Interviewer: The target is a bacterial thioredoxin domain-containing protein: MNPVHTESNSMHLRNKFSLMLFYRDDNRESQAMRIVINEAVQQFELQKIISIEEVEFDRENELCLRYKIYGFPTLLVFVNQELVEKYYGQIQKNDIEKILHELIHN

The starting nanobody, numbered sequentially like the target, is: QVQLVESGGGLVQAGGSLRLSCAASGSTSSIFGMGWYRQAPGKERELVAAINVRDGSTYYADSVKGRFTISRDNAKNTVYLQMNSLKPEDTAVYYCAAALLGSGDEYWGQGTQVTVSS

The predicted pose of the binder on its target:
């Protein structure tokens, strides 16, 4: 399986692109961003191409230490299991859509 | 541009306490979070504590949880690290860092030495 930018919509591309969202349940910006990310992935029918992992602080302390999380929300973008972008704080729907577009077309 | 100035480091006996300060200046309105890192000789820099400057939520490395407390003075763009029950293994240069809202850019202070004698 080749995870690089093939034009196929095959589910074989599913693990090439990953989003990891660090959040806390009691954080309003985290909840808003969770909603927007999931809606955008669903709206553009990317759920078979992009994996989303949501990481809650109290359950995943090791991941927070590994990725040096300053607070919540924080969005990490992976290509081929390599961290390529980190975004701090709530970003807008338009920015999320741009991130998704650039991710799958590059 | 954001400038960070640490203070409060020094020599302390095991079991003692220190309070570090980090004052941020410059373009501070875009700061998302601030934190403290430490680096012991021959080791990689590690995150110790972080605070989100918008809602005050905090995060700690397991090795310091219960002993260290990060806090923030909203009016002065200053964060503090209260370090209690200090151990020799806490000896390190402590760095303040600021993460900016949006992209993953970070700004760093020059560091302040903390030495805990046994």
């Amino acid at each position: 399986m080749n995870p690089v930018h093939t034009e196929s919509n095959s589910m074989h591309l599913r693990n090439k692109f990953s989003l990891m969202l660090f959040y806390r349940d009691d954080n309003r910006e985290s909840q808003a961003m969770r909603i927007v990310i999931n809606e955008a992935v669903q709206q553009f029918e990317l759920q078979k191409i992009i994996s989303i992992e949501e990481v809650e602080f109290d359950r995943e302390n090791e991941l927070c230490l590994r990725y040096k999380i300053y607070g919540f929300p924080t969005l990490l973008v992976f290509v081929n299991q390599e961290l390529v972008e980190k975004y701090y704080g709530q970003i807008q729907k338009n920015d999320i859509e741009k991130i998704l577009h650039e991710l799958i077309h590059n | 541009q954001v400038q960070l100035v640490e203070s409060g480091g020094g020599l302390v006996q095991a079991g003692g306490s220190l309070r570090l300060s980090c004052a941020a200046s410059g373009s501070t309105s875009s700061i998302f979070g601030m934190g403290w890192y430490r680096q012991a000789p021959g080791k990689e820099r590690e995150l110790v504590a972080a605070i989100n400057v918008r809602d005050g939520s905090t995060y700690y490395a397991d090795s310091v949880k219960g002993r260290f407390t990060i806090s923030r003075d909203n009016a002065k763009n200053t964060v503090y690290l209260q370090m209690n029950s200090l151990k020799p293994e806490d000896t390190a240069v402590y760095y303040c860092a600021a993460a900016l809202l949006g992209s993953g850019d970070e700004y760093w202070g020059q560091g302040t030495q903390v030495t805990v004698s046994s």

Designer: All structures and outcomes here are computed predictions, not measurements.

Interviewer: The first round changes the binder's T to M at position 58 and L to M at position 100. T58 has no lasting target contact, and L100 grazes the target's Y88. What happens?

Designer: The variant scores above the start and becomes the parent. The methionines add no contacts, so the cause is unclear, but the binder's N52 and S103 gain hydrogen bonds to the target backbone at Y70 and Y88.

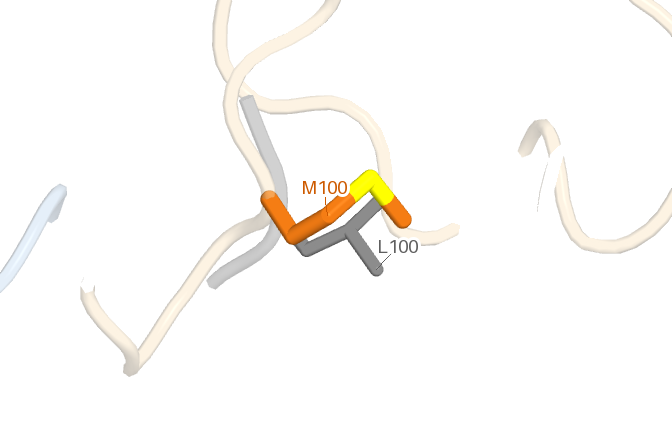
L to M at position 100, with no target residue near enough to draw; close-ups show old side chains gray, new ones orange and target residues blue. These views use one predicted model apiece and draw its polar contacts as dashes; the text goes by what most predictions agree on, which may be fewer bonds.

Interviewer: Next come F to L at position 32, S to G at 103 and E to Q at 106. F32 rests against the target's Y70, G71, F72, Y88 and G89. S103 and E106 hydrogen-bond to Y88, and E106 forms a salt bridge with K86.

Designer: The predicted effect is strongly negative, with no reliable pose. Losing the aromatic ring or the charge could each matter.

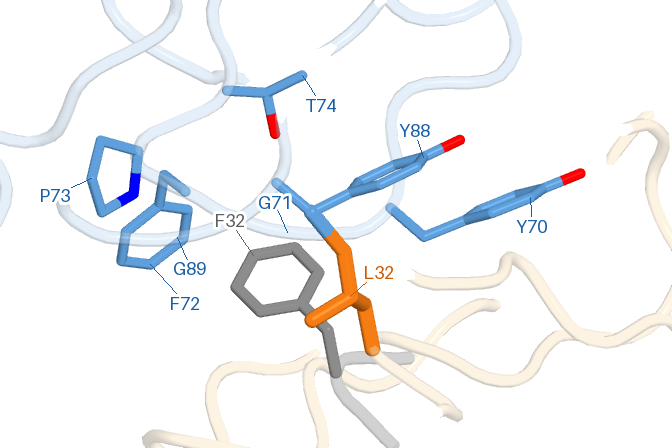
F to L at position 32, near the target's Y70, F72 and Y88.

Interviewer: What about M to Q at position 100 with G to S at 104? M100 brushes the target's Y88, and G104 makes a backbone hydrogen bond with K86.

Designer: That scores far below the parent and has no dependable placement. I can't separate the two substitutions here.

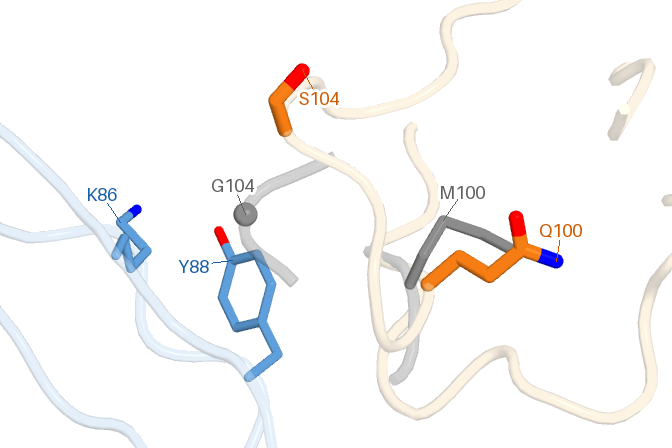
Q100 and S104 overlaid on the parent's pose, beside the target's K86 and Y88.

Interviewer: Take S to R at position 103 and E to I at 106, both hydrogen-bond partners of the target's Y88.

Designer: The variant is less likely to bind, by the model. R103 pairs with the target's E85 and lies against Y87, while I106 only skims Y70 and Y88. One new salt bridge apparently can't replace both hydrogen bonds and the bridge to K86.

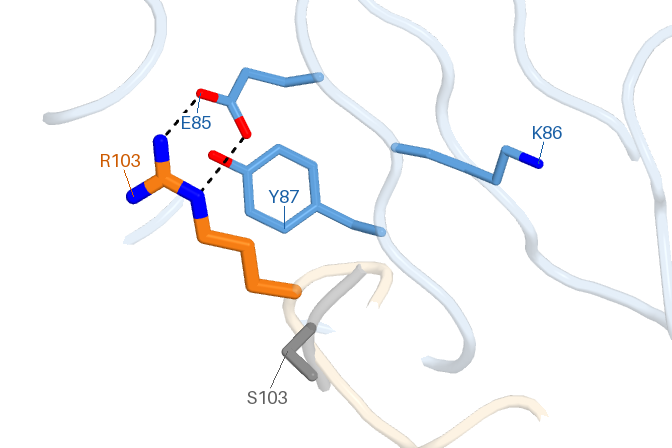
S to R at position 103, with the target's E85, K86 and Y87.

Interviewer: Now G to R at position 33 and N to K at 52. G33 lightly touches the target's Y70, while N52 bonds to its backbone and contacts G71.

Designer: This falls far below the parent, without a credible pose. Two long, positive side chains may be hard to accommodate around Y70.

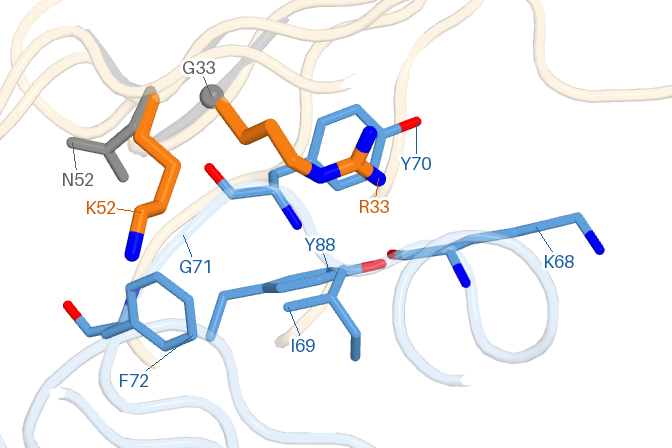
R33 and K52 overlaid on the parent's pose, near the target's Y70 and G71.

Interviewer: And S to I at position 103 with G to R at 104? The old residues bond, backbone to backbone, with the target's Y88 and K86.

Designer: The predicted effect is large and negative. R104 forms a salt bridge with the target's E85 and a hydrogen bond to V84's backbone, but I103 makes only glancing contact. Both original bonds disappear, probably loosening CDR3 from that strand.

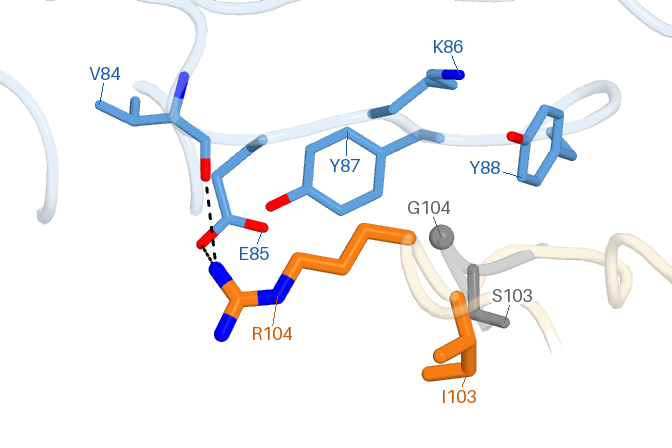
I103 and R104 beside the target's V84 through Y88.

Interviewer: This round has F to W at position 32, N to I at 52 and D to N at 55. F32 and N52 meet the target around Y70 and G71; D55 has no consistent partner.

Designer: It scores far below the parent, and the pose shifts. W32 misses the target's F72, I52 loses the hydrogen bond to Y70, and the binder's E106 loses its salt bridge. Extra hydrophobic surface seemingly doesn't compensate.

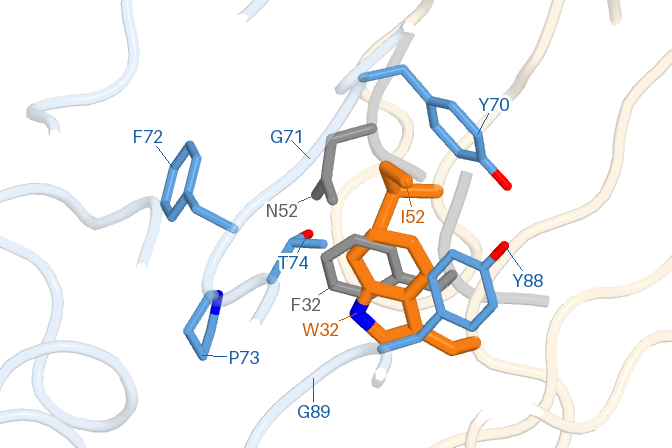
W32 and I52 near the target's Y70, G71 and F72.

Interviewer: How about A to L at position 99 and L to W at 101? A99 sits against the target's Y70 and Y88, and L101 against G89.

Designer: By the model, binding is much less likely, and no convincing pose emerges. Leucine may crowd the two tyrosines, though the tryptophan's share is unknown.

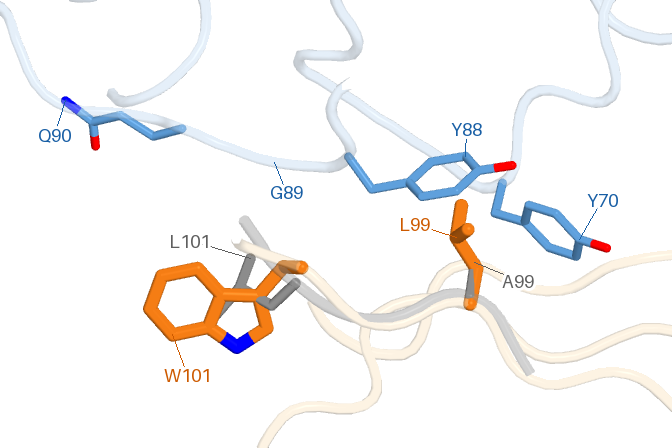
L99 and W101 overlaid on the parent's pose, near the target's Y70, Y88 and G89.

Interviewer: Then G to L at position 104 and E to D at 106, where both old residues engage the target's K86 and E106 also holds Y88?

Designer: The pair scores far below the parent, with its placement unresolved. Aspartate keeps the charge but may lack the reach, and leucine may be too bulky.

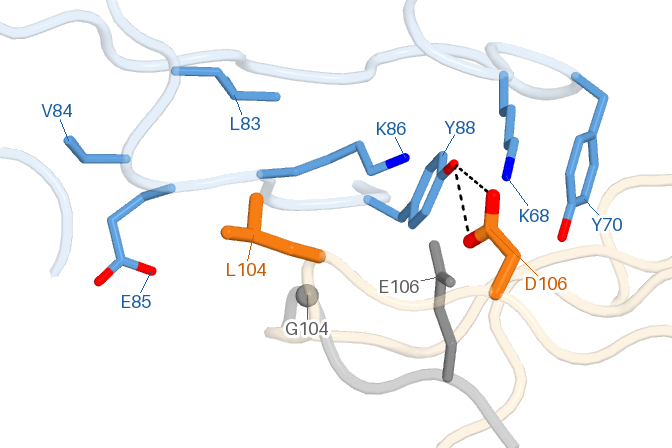
L104 and D106, with the target's E85, K86 and Y88.

Interviewer: Consider G to A at position 33 and A to I at 99. Both old residues border the target's Y70, and A99 also meets Y88.

Designer: The predicted effect is strongly negative, and the pose is uncertain. Both substitutions add volume where space is probably scarce.

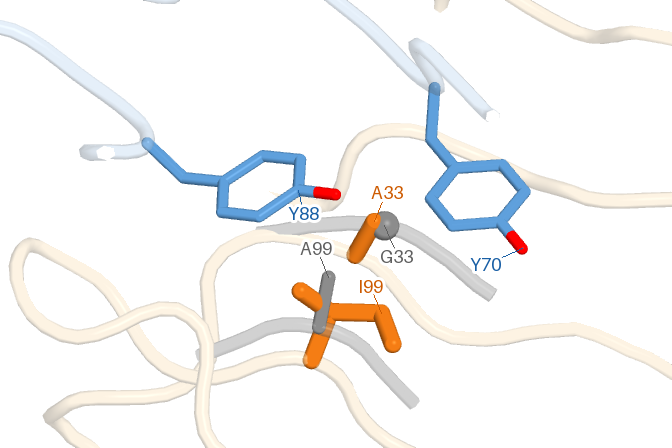
A33 and I99, with the target's Y70 and Y88.

Interviewer: What of A to V at position 99, against those same tyrosines, with S to G at 103, the backbone partner of the target's Y88?

Designer: It scores below the parent. V99 still touches both tyrosines, but the binder loses its backbone bonds to the target from positions 103 and 52. Every variant that enlarges A99 fares worse, suggesting a tight spot, though none isolates it.

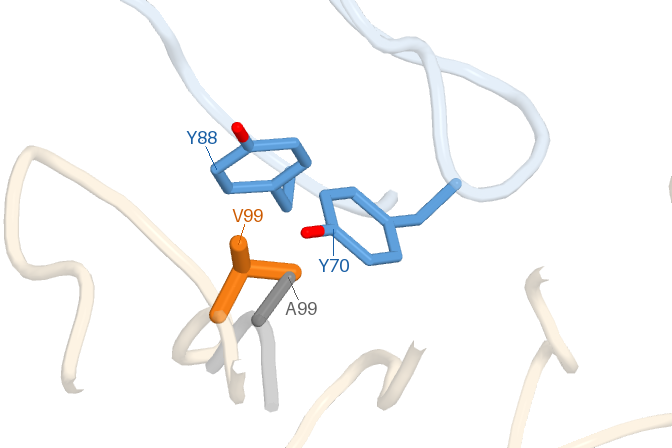
A to V at position 99, with the target's Y70 and Y88.

Interviewer: Next is M to R at position 34 and R to K at 54. M34 grazes the target's Y70, and R54 forms a salt bridge with E29.

Designer: The variant is less likely to bind, by the model. Both contacts persist, so they don't explain it. Position 34 usually faces a nanobody's core, where arginine could be disruptive.

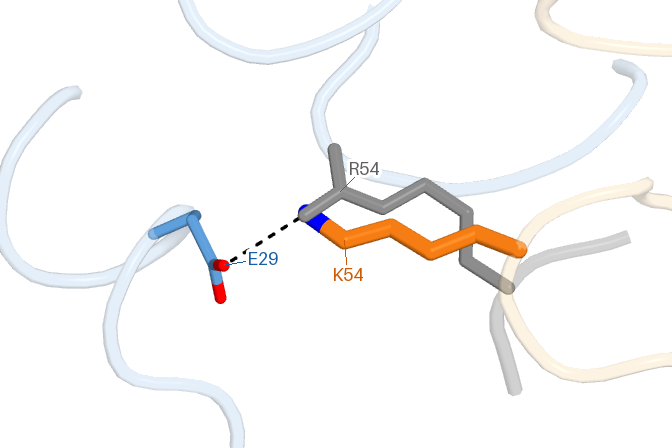
R to K at position 54, with the target's E29.

Interviewer: Now Y to W at position 59 and G to S at 104. Y59 lies against the target's F57, Y70, G71 and F72, and G104 bonds to K86's backbone.

Designer: The predicted effect is positive, and both carry into the new parent. W59 covers the same largely aromatic patch with a bigger ring. S104 trades its backbone bond for a hydrogen bond to the target's E85 and packing against Y87, and the binder's L47 reaches K68. Since serine is tolerated here, Q100 becomes the likelier culprit in the third round.

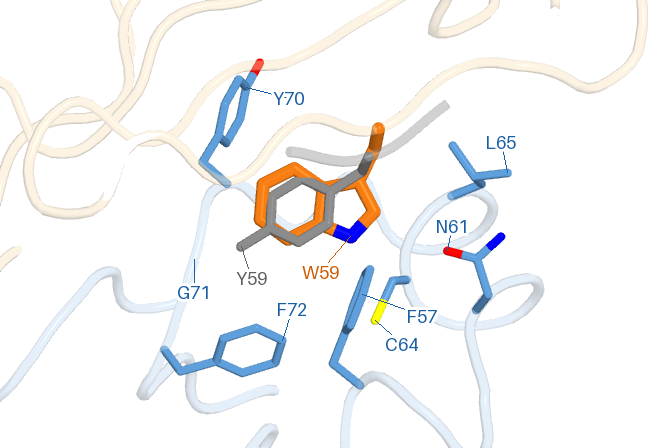
Y to W at position 59, with the target's F57, Y70, G71 and F72.

Interviewer: What about A to W at position 50 with M to Q at 100? A50 sits against the target's Y70, and M100 brushes Y88.

Designer: That scores far below the parent, with no trustworthy pose. Tryptophan probably crowds Y70, but Q100 is again a suspect.

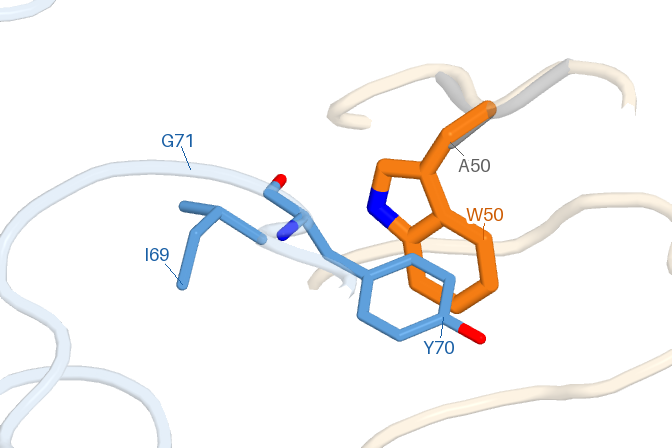
W50 overlaid on the parent's pose, near the target's I69, Y70 and G71.

Interviewer: Then I to L at position 51 and G to Y at 102? I51 skims the target's Y70, and G102 pairs with Y88's backbone.

Designer: Binding is less likely, by the model. Y102 keeps that bond and adds contact with the target's G89 and Q90, but the binder's Y37 and N52 lose their hydrogen bonds to Y70, which may outweigh the gain.

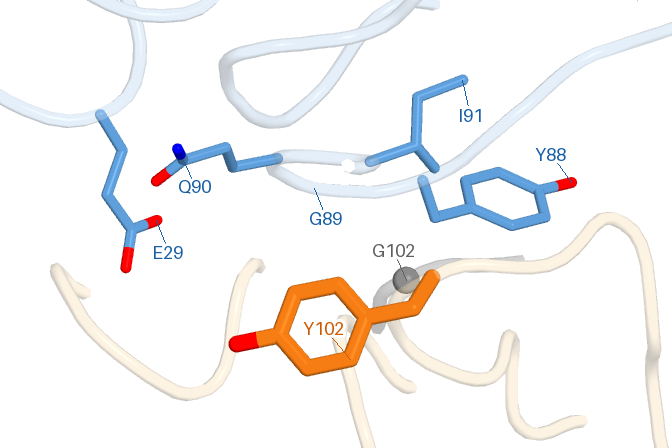
G to Y at position 102, with the target's Y88, G89 and Q90.

Interviewer: Take F to V at position 32 and D to P at 55. F32 spans the target's Y70 to F72, Y88 and G89; D55 now forms a salt bridge with R24.

Designer: The predicted effect is negative, and the binder docks differently. V32 merely brushes the target's E85 and K86, while P55 meets Y87 and D95. Phenylalanine may help fix the original orientation.

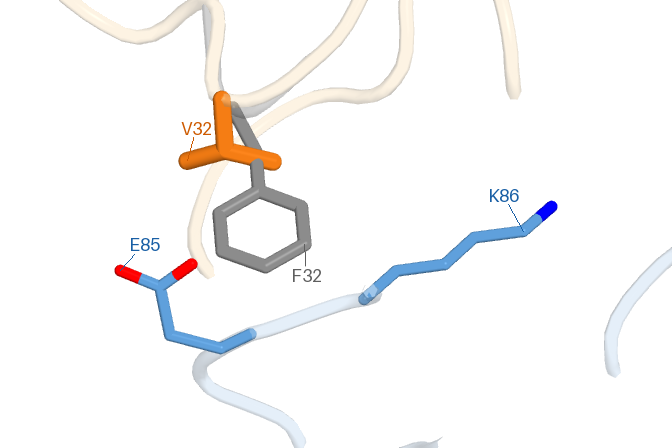
F to V at position 32, with the old binder laid onto the new pose, near the target's E85 and K86.

Interviewer: And A to M at position 97 with G to L at 102? A97 grazes the target's Y70, and G102 bonds to Y88's backbone.

Designer: It scores far below the parent and finds no settled pose. Tyrosine at 102 keeps the backbone bond, so size there is an incomplete explanation; M97 may crowd Y70.

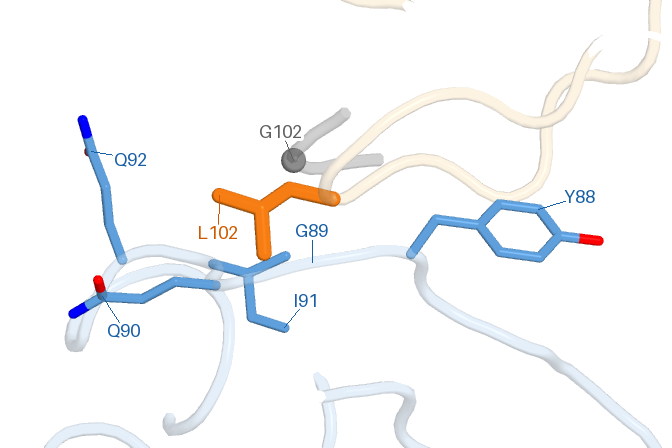
L102 overlaid on the parent's pose, near the target's Y88, G89 and Q90.

Interviewer: Next, V to W at position 53, R to Y at 54 and L to W at 101. V53 has no regular partner, R54 pairs with the target's E29, and L101 lightly touches Y88, G89 and Q90.

Designer: This is more likely to bind, by the model, and all three are kept. W53 and Y54 make no lasting contact, so the salt bridge goes, but W101 lies against the target's E29, G89 and Q90. The binder's W59 gains a hydrogen bond to L65's backbone and contact with K68, while Y37 loses its hold. W101's broad ring plausibly helps, which points to L99 as the problem in the eighth round.

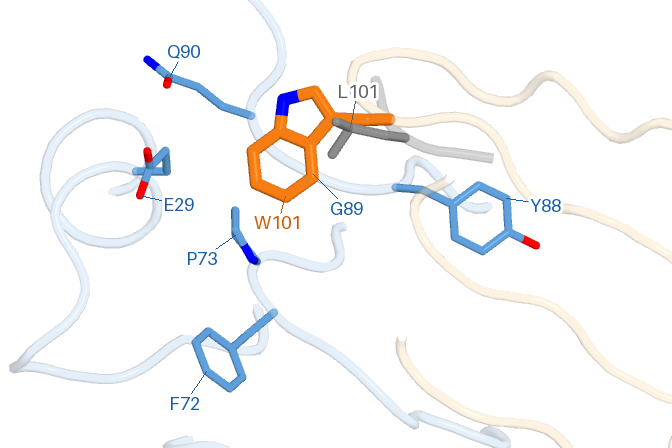
L to W at position 101, with the target's E29, G89 and Q90.

Interviewer: Which design is best overall?

Designer: That one, which scores far above the start and has a confidently predicted interface. It carries M58, M100, W59, S104, W53, Y54 and W101: QVQLVESGGGLVQAGGSLRLSCAASGSTSSIFGMGWYRQAPGKERELVAAINWYDGSMWYADSVKGRFTISRDNAKNTVYLQMNSLKPEDTAVYYCAAAMWGSSDEYWGQGTQVTVSS

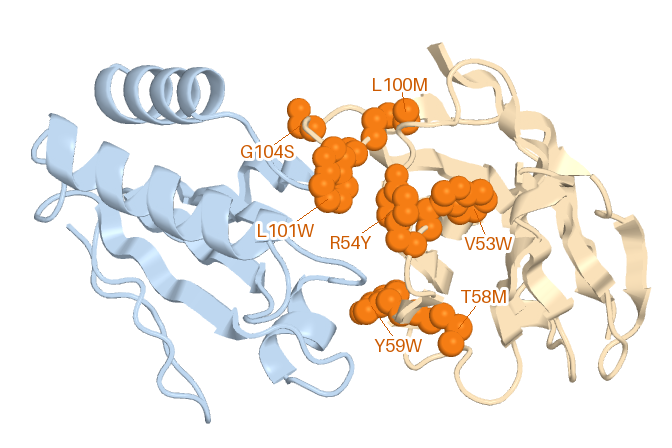
The final complex, target pale blue and binder pale orange, with side chains that differ from the start as orange spheres.

Interviewer: What does this target want from a binder?

Designer: The predictions favor an interface centered on the target's Y70 and Y88. On the binder, that means phenylalanine at 32, asparagine at 52 and small residues at 33, 50, 97 and 99. G102 and S103 pair with the target's Y88 backbone, serine at 104 bonds to E85, and glutamate at 106 bonds to Y88. Tryptophan suits positions 59 and 101, toward the edges.

They disfavor crowding the two tyrosines, glutamine at 100, and trading CDR3's backbone bonds for salt bridges. Since substitutions always come in groups, these individual preferences remain inferences.